# Reshaping a nanobody surface, one mutation at a time

The target is the NifU N-terminal domain-containing protein of the NIF system for FeS cluster assembly, from Fundidesulfovibrio, and the binder is a nanobody. Residues are numbered sequentially along each chain as shown.

Target sequence: MSTRVKDSFAQLIRPVDNFNAEGVHGCTTCKKAITLQLRIVDEKVEEAGGKAEGCFYSRQCLAALISMIKGMSIYDLYPMTNADLRPHLAVVKDDYDCDVFTIGALKLALRDYEKKMAA

Starting nanobody: QVQLVESGGGLVQAGGSLRLSCAASGSIFRPIIMGWYRQAPGKERELVAAIWSNGVTVYADSVKGRFTISRDNAKNTVYLQMNSLKPEDTAVYYCNFRSPLRGSLRGGSEEYWGKGTPVTVSS

Predicted structure:
Amino acid sequence: MSTRVKDSFAQLIRPVDNFNAEGVHGCTTCKKAITLQLRIVDEKVEEAGGKAEGCFYSRQCLAALISMIKGMSIYDLYPMTNADLRPHLAVVKDDYDCDVFTIGALKLALRDYEKKMAA
Amino acid sequence: QVQLVESGGGLVQAGGSLRLSCAASGSIFRPIIMGWYRQAPGKERELVAAIWSNGVTVYADSVKGRFTISRDNAKNTVYLQMNSLKPEDTAVYYCNFRSPLRGSLRGGSEEYWGKGTPVTVSS
């Protein structure tokens, strides 16, 4: 029978107005990419959102990250790994890399922020 | 030391209702996630429903519209209201809590499982 789920993650996974950091990780051509958008103010995450293409596991991972990091200092974000996401996931599938792609999107978003601040 | 205790299972006729409850028998930090899983004979355990501390929910497609998960944070208790039960819902139902370990910002969490409560839906 189906492993499909219905979820309410859409209330968390939304575009961020006036974001100043964006990271996209995963396969955009096969529509399995995770996009994280942040508005960082005074070195803290004021808003977080984005887009998770693909299945439930991608949406779960991004929603978990968004929930964790709102209000955090960016200095707490740099050392985060997929292990930090695991407590926030109801279902983990070992042969699917959604947690890796989600942390990858975060690291790319922080790089994007750094480039914009250096300009 | 911490045990999760399920209650509310049993035998019910198709179309009937049951309400499952699960509470922790010790001190834990407020769970990040509370969930219900089920396992029918010869099948893998599957997610039925989960609820996060911020109120976000997930339901297996097979139970959406019939089952409702809720939580009482003051009591560290999770509930599953099961309506319009079908024989296909027959399984052992397990609750699962994920709580922060020692309140660490960057640490692991503790996962707790109940022993399971059997639910049988007769035709």

Every structure and every change in binding described here was computed; none was measured in a laboratory.

## Step 1: N54→I

Predicted binding affinity following N54→I turned out lower. N54 sits in CDR2 of the nanobody, where its side chain hydrogen-bonded to S67, a residue on a target helix. Isoleucine is greasy and cannot form that bond, which probably accounts for some of the loss. The model could not settle the variant firmly against the target, so no new contacts can be read with confidence. The starting design stayed the baseline.

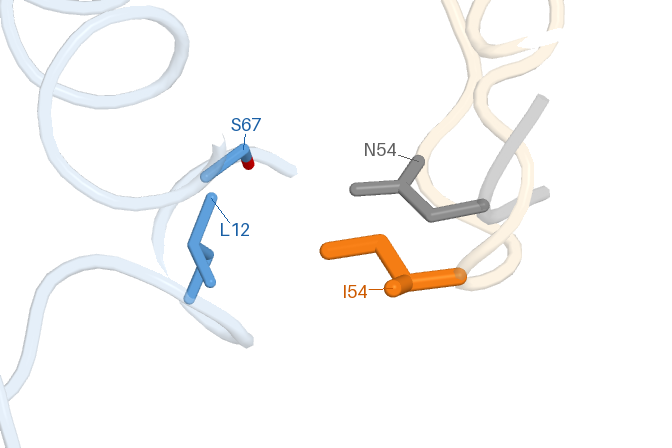
Close-up of N54→I near target residues L12 and S67, with the old side chain in gray, the new one in orange and the target in blue. These views use one predicted model apiece and draw its polar contacts as dashes; the discussion ignores those that don't recur across predictions.

## Step 2: I33→Y

What I33→Y produced, where the target is concerned, was far weaker predicted binding. I33, in CDR1, had been packing against H88, L89 and A90 of the target, where a helix runs into a loop. Tyrosine is much larger and carries a polar hydroxyl group. The likely problem is that it was too bulky for the space isoleucine had filled. No reliable placement of the variant on the target emerged, and the baseline kept I33.

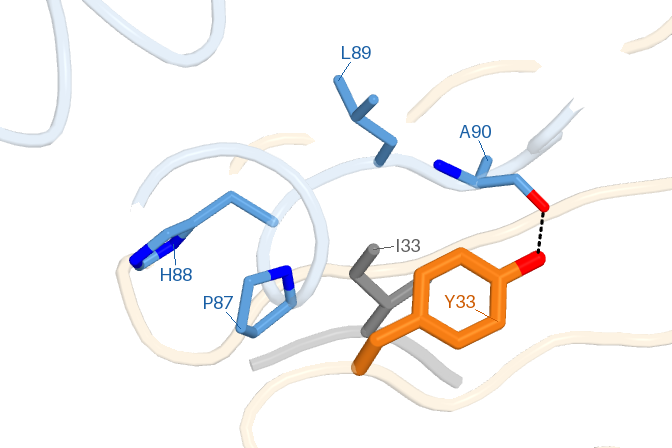
Close-up of I33→Y beside target residues P87, H88, L89 and A90.

## Step 3: V56→L

The V56→L variant was predicted to be affinity-enhancing. V56 is a CDR2 residue that packed on F9 and L12, two hydrophobic residues of a target helix. Leucine kept both contacts and added one with Q11 of the same helix. Meanwhile V58, also in the nanobody's CDR2, lost its packing on target F9. The gain plausibly came from leucine's slightly larger hydrophobic side chain covering more of the helix. The mutation was carried forward, making the V56→L design the new baseline.

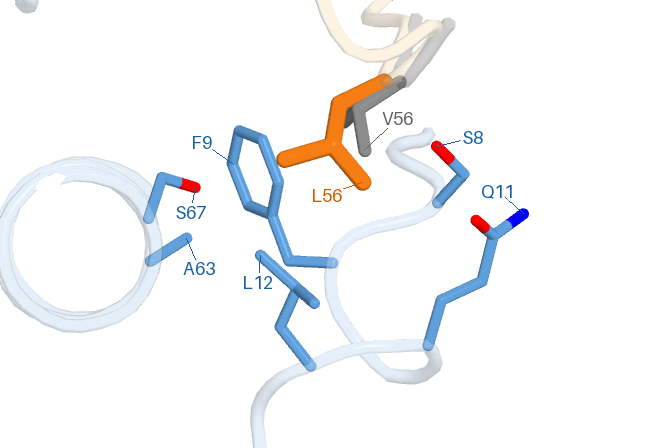
Close-up of V56→L against target residues S8, F9, Q11, L12, A63 and S67.

## Step 4: I33→T

For variant I33→T, target affinity versus the baseline was predicted to be far lower. This was the same CDR1 position as in step 2, with I33 again packed on target residues H88, L89 and A90. Threonine is smaller than isoleucine, so bulk cannot be the objection this time. It does bring a hydroxyl group into a mostly hydrophobic contact, and that polarity is the likelier cause. The model gave no dependable arrangement for the variant, and I33 remained in the baseline.

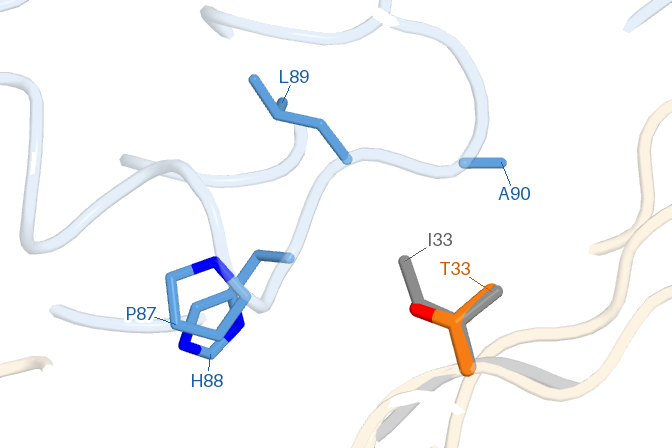
Close-up of I33→T, laid onto the earlier design's pose, with target residues P87, H88, L89 and A90.

## Step 5: I33→V

Predicted binding affinity following I33→V turned out higher. Valine is hydrophobic like isoleucine but one carbon shorter, and its own contacts shrank to A90 of the target. Other parts of the nanobody gained: D61 formed a salt bridge with target R4, the backbone of G107 hydrogen-bonded to target D84, and S109 packed on target R86. A slightly slimmer side chain may have suited this spot better while staying nonpolar, which also fits the results for tyrosine and threonine. V33 joined L56 in the new baseline.

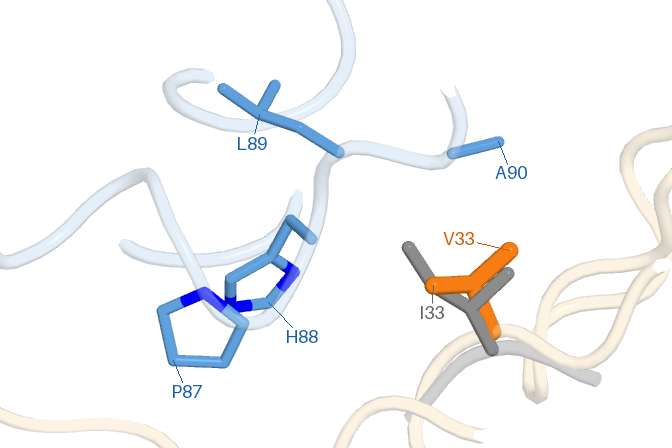
Close-up of I33→V with target residues P87, H88, L89 and A90.

## Step 6: L56→N

What L56→N produced, where the target is concerned, was far weaker predicted binding. By now L56 was packing on S8, F9, Q11 and L12 of the target, a patch with a strongly hydrophobic core. Asparagine is polar and offers much less greasy surface to cover F9 and L12, a reasonable explanation for the drop. The variant's position on the target could not be modelled with confidence. The baseline retained L56.

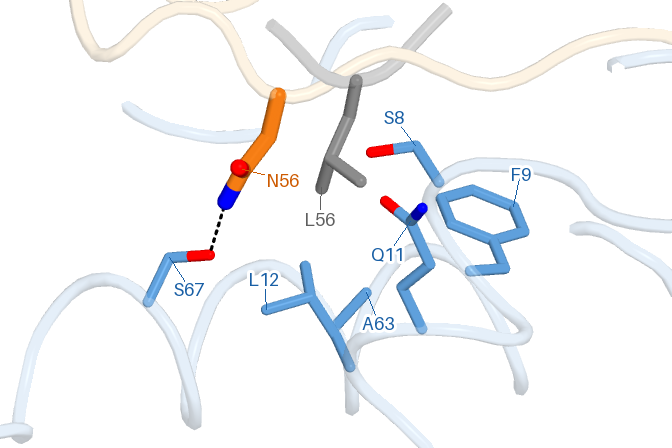
Close-up of L56→N with target residues S8, F9, Q11, L12, A63 and S67.

## Step 7: T57→W

The T57→W variant was predicted to be strongly affinity-enhancing. T57 lies in CDR2, where its backbone hydrogen-bonded to S8 at the end of a target strand. Tryptophan kept that backbone pairing and added a broad side chain that packed on K6, D7 and S8. The salt bridge between the nanobody's D61 and target R4 disappeared, yet the prediction still improved by a wide margin. The extra aromatic surface is the most likely reason. W57 was carried forward into the new baseline, alongside V33 and L56.

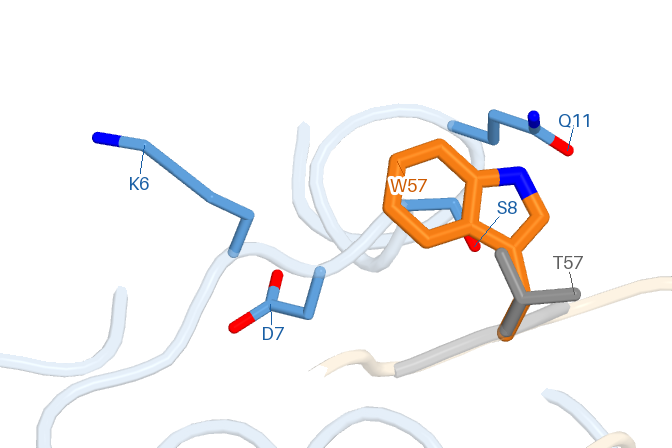
Close-up of T57→W over target residues K6, D7, S8 and Q11.

## Step 8: W57→A

For variant W57→A, target affinity versus the baseline was predicted to be far lower. The tryptophan had been packing on K6, D7 and S8 of the target while its backbone paired with S8. Alanine has only a single methyl group, so it cannot cover the same surface, and losing that coverage probably hurt. No trustworthy pose was found for the variant, which leaves the fate of the backbone pairing unclear. W57 stayed.

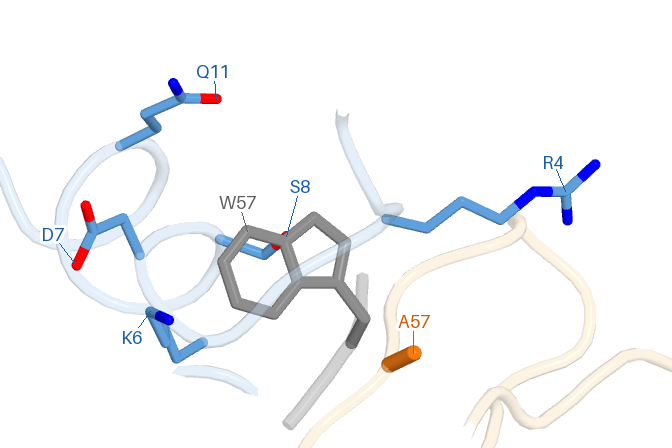
Close-up of W57→A with target residues R4, K6, D7, S8 and Q11.

## Step 9: W52→N

Predicted binding affinity following W52→N turned out far lower. W52, another CDR2 tryptophan, packed on F9, Q60 and A90 of the target, and its side chain hydrogen-bonded to the backbone of H88. Asparagine held no lasting contact with the target at all. V33 picked up packing on target H88, but L56 lost its contact with target S8. Asparagine is smaller and lacks the aromatic surface, which likely explains the loss. The baseline was unchanged.

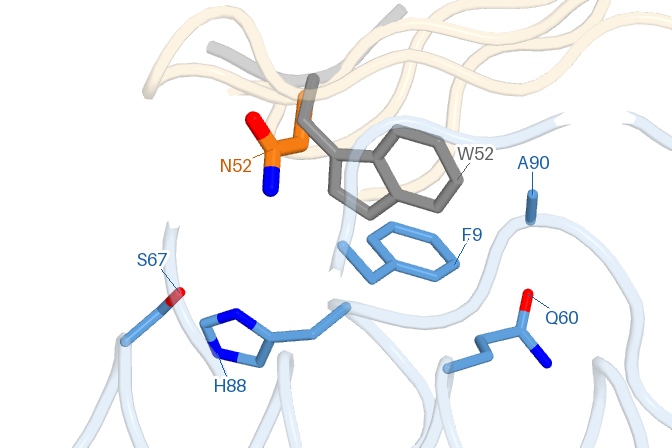
Close-up of W52→N with target residues F9, Q60, S67, H88 and A90.

## Step 10: S109→E

What S109→E produced, where the target is concerned, was essentially unaltered predicted binding. S109 is in CDR3 and packed on P87, on a target helix. Glutamate kept that contact and extended it to R86. The two side chains carry opposite charges, but no salt bridge appeared in the model, which may be why the added contact brought no visible benefit. S109 was kept in the baseline.

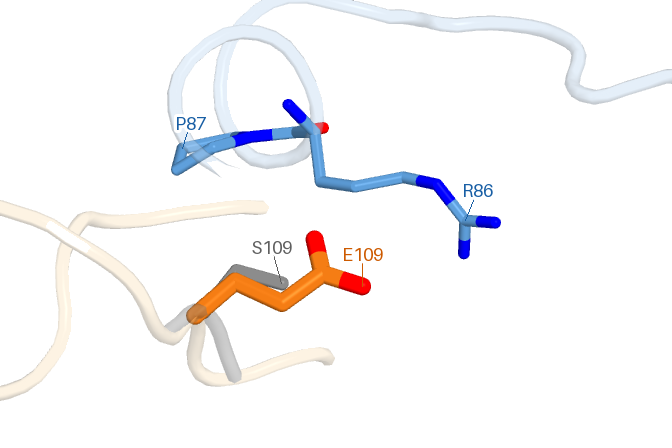
Close-up of S109→E with target residues R86 and P87.

## Step 11: N54→I

The N54→I variant, revisited in the improved design, was predicted to be affinity-preserving. In this baseline N54 only grazed L12 and S67 of the target, and isoleucine did much the same. Elsewhere, L56 lost its packing on target S8. In step 1 the same mutation gave up a hydrogen bond to S67; here there was no steady bond to give up, which may be why the cost vanished. The baseline continued with N54.

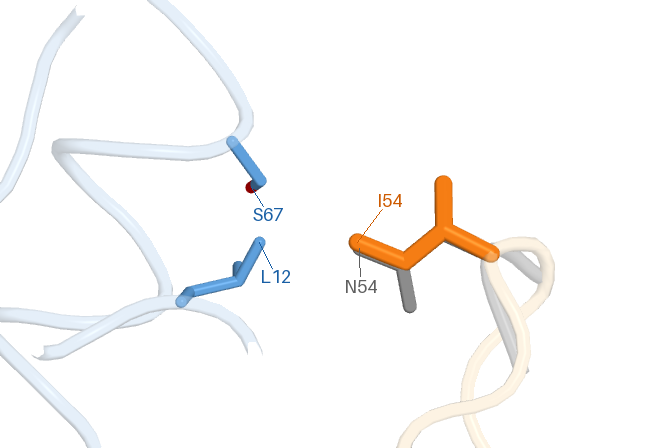
Close-up of N54→I in the later design, with target residues L12 and S67.

## Step 12: Y59→L

For variant Y59→L, target affinity versus the baseline was predicted to be lower. Y59 is in CDR2, and its backbone paired with the backbone of K6 on a target strand. Leucine preserved that pairing. N54 gained a hydrogen bond to target S67, while L56 lost its contact with target S8, a loss that had come at no evident cost in step 11. These contacts do not explain the decline. Y59 remained in place.

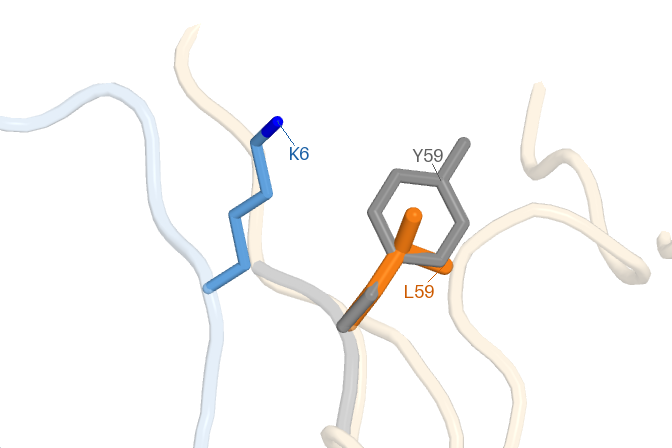
Close-up of Y59→L beside target residue K6.

## Step 13: I32→F

Predicted binding affinity following I32→F turned out about the same. I32, in CDR1, packed on P87 and H88 of the target, and phenylalanine packed on the same pair. N54 gained a hydrogen bond to target S67, and the backbone of G107 lost its bond to target D84. Both side chains are hydrophobic, so one could plausibly stand in for the other. The mutation was not carried forward.

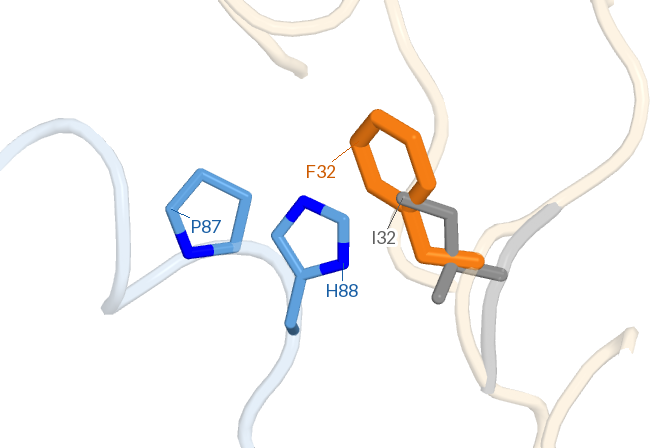
Close-up of I32→F with target residues P87 and H88.

## Step 14: Y59→E

What Y59→E produced, where the target is concerned, was weaker predicted binding. As with leucine, the backbone pairing with target K6 survived. Glutamate's negative charge might have been expected to attract the positive K6, but no salt bridge was modelled. The nanobody's K64 lost its packing on K6, and L56 its packing on S8, while N54 gained a hydrogen bond to S67. The contacts give only a partial account of the drop. The baseline kept Y59.

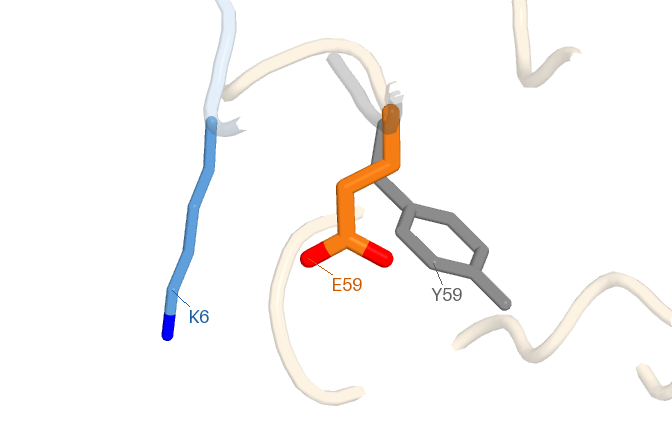
Close-up of Y59→E beside target residue K6.

## Step 15: R98→M

The R98→M variant was predicted to be strongly affinity-lowering. R98, in CDR3, packed on P87 of the target and used its side chain to hydrogen-bond to the backbone of L89. Methionine is uncharged and cannot supply that hydrogen bond, the probable source of the trouble. The model was unable to place the variant convincingly, so R98 stayed.

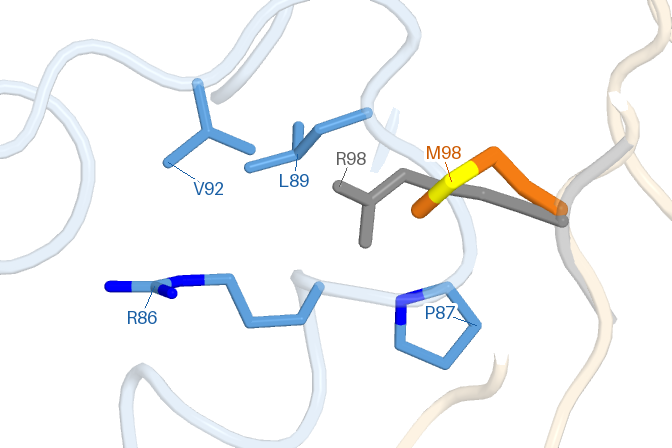
Close-up of R98→M, laid onto the earlier design's pose, with target residues R86, P87, L89 and V92.

## Step 16: R106→K

For variant R106→K, target affinity versus the baseline was predicted to be similar. R106, in CDR3, formed a salt bridge with D84 of the target, packed on D84 and P79, and hydrogen-bonded to the backbone of P79. Lysine keeps the positive charge but came only lightly into contact with D84. So much lost contact would suggest a penalty, and the model's contacts do not explain why none appeared. R106 was retained.

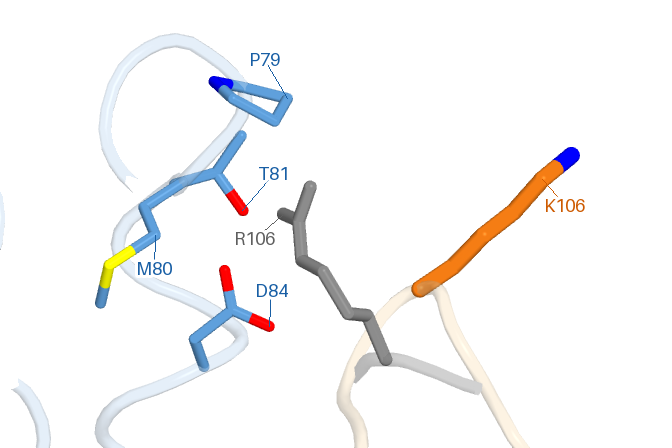
Close-up of R106→K with target residues P79, M80, T81 and D84.

## The resulting design

The best design was the one reached at step 7, carrying V56→L, I33→V and T57→W. Its predicted binding was far stronger than that of the starting nanobody.

Final nanobody: QVQLVESGGGLVQAGGSLRLSCAASGSIFRPIVMGWYRQAPGKERELVAAIWSNGLWVYADSVKGRFTISRDNAKNTVYLQMNSLKPEDTAVYYCNFRSPLRGSLRGGSEEYWGKGTPVTVSS

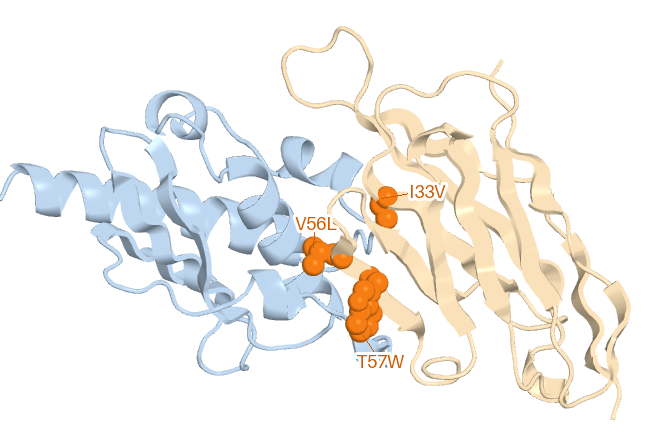
The whole final complex, with the target in pale blue, the nanobody in pale orange and the side chains that differ from the start as orange spheres.

## What this target wants from a binder

The predictions favor a CDR2 that lays hydrophobic and aromatic surface along the target's first strand and the helix after it. Position 56 wants a leucine to cover F9 and L12; valine was weaker and asparagine much worse. Position 57 wants a tryptophan over K6, D7 and S8, and alanine there should be avoided. Position 52 also wants its tryptophan, which reaches F9, Q60 and A90 and bonds to the backbone of H88.

In CDR1, position 33 calls for a compact, nonpolar side chain near A90. Valine did best, isoleucine was acceptable, and both bulky tyrosine and polar threonine were heavily penalized. Position 32 is more forgiving, with isoleucine and phenylalanine about equal against P87 and H88.

In CDR3, R98 looks important for its contact with P87 and its bond to the backbone of L89, though methionine was the only alternative tried. Positions 106 and 109 tolerated the changes made, so D84 and R86 do not appear to demand one particular partner.

Two cautions remain. Tyrosine is favored at position 59 over leucine and glutamate, for reasons the contacts leave unclear. At position 54, isoleucine was costly in the starting design but neutral later, after three other mutations had accumulated, and which of them mattered is unknown. A substitution's predicted effect is best judged in the design that will carry it.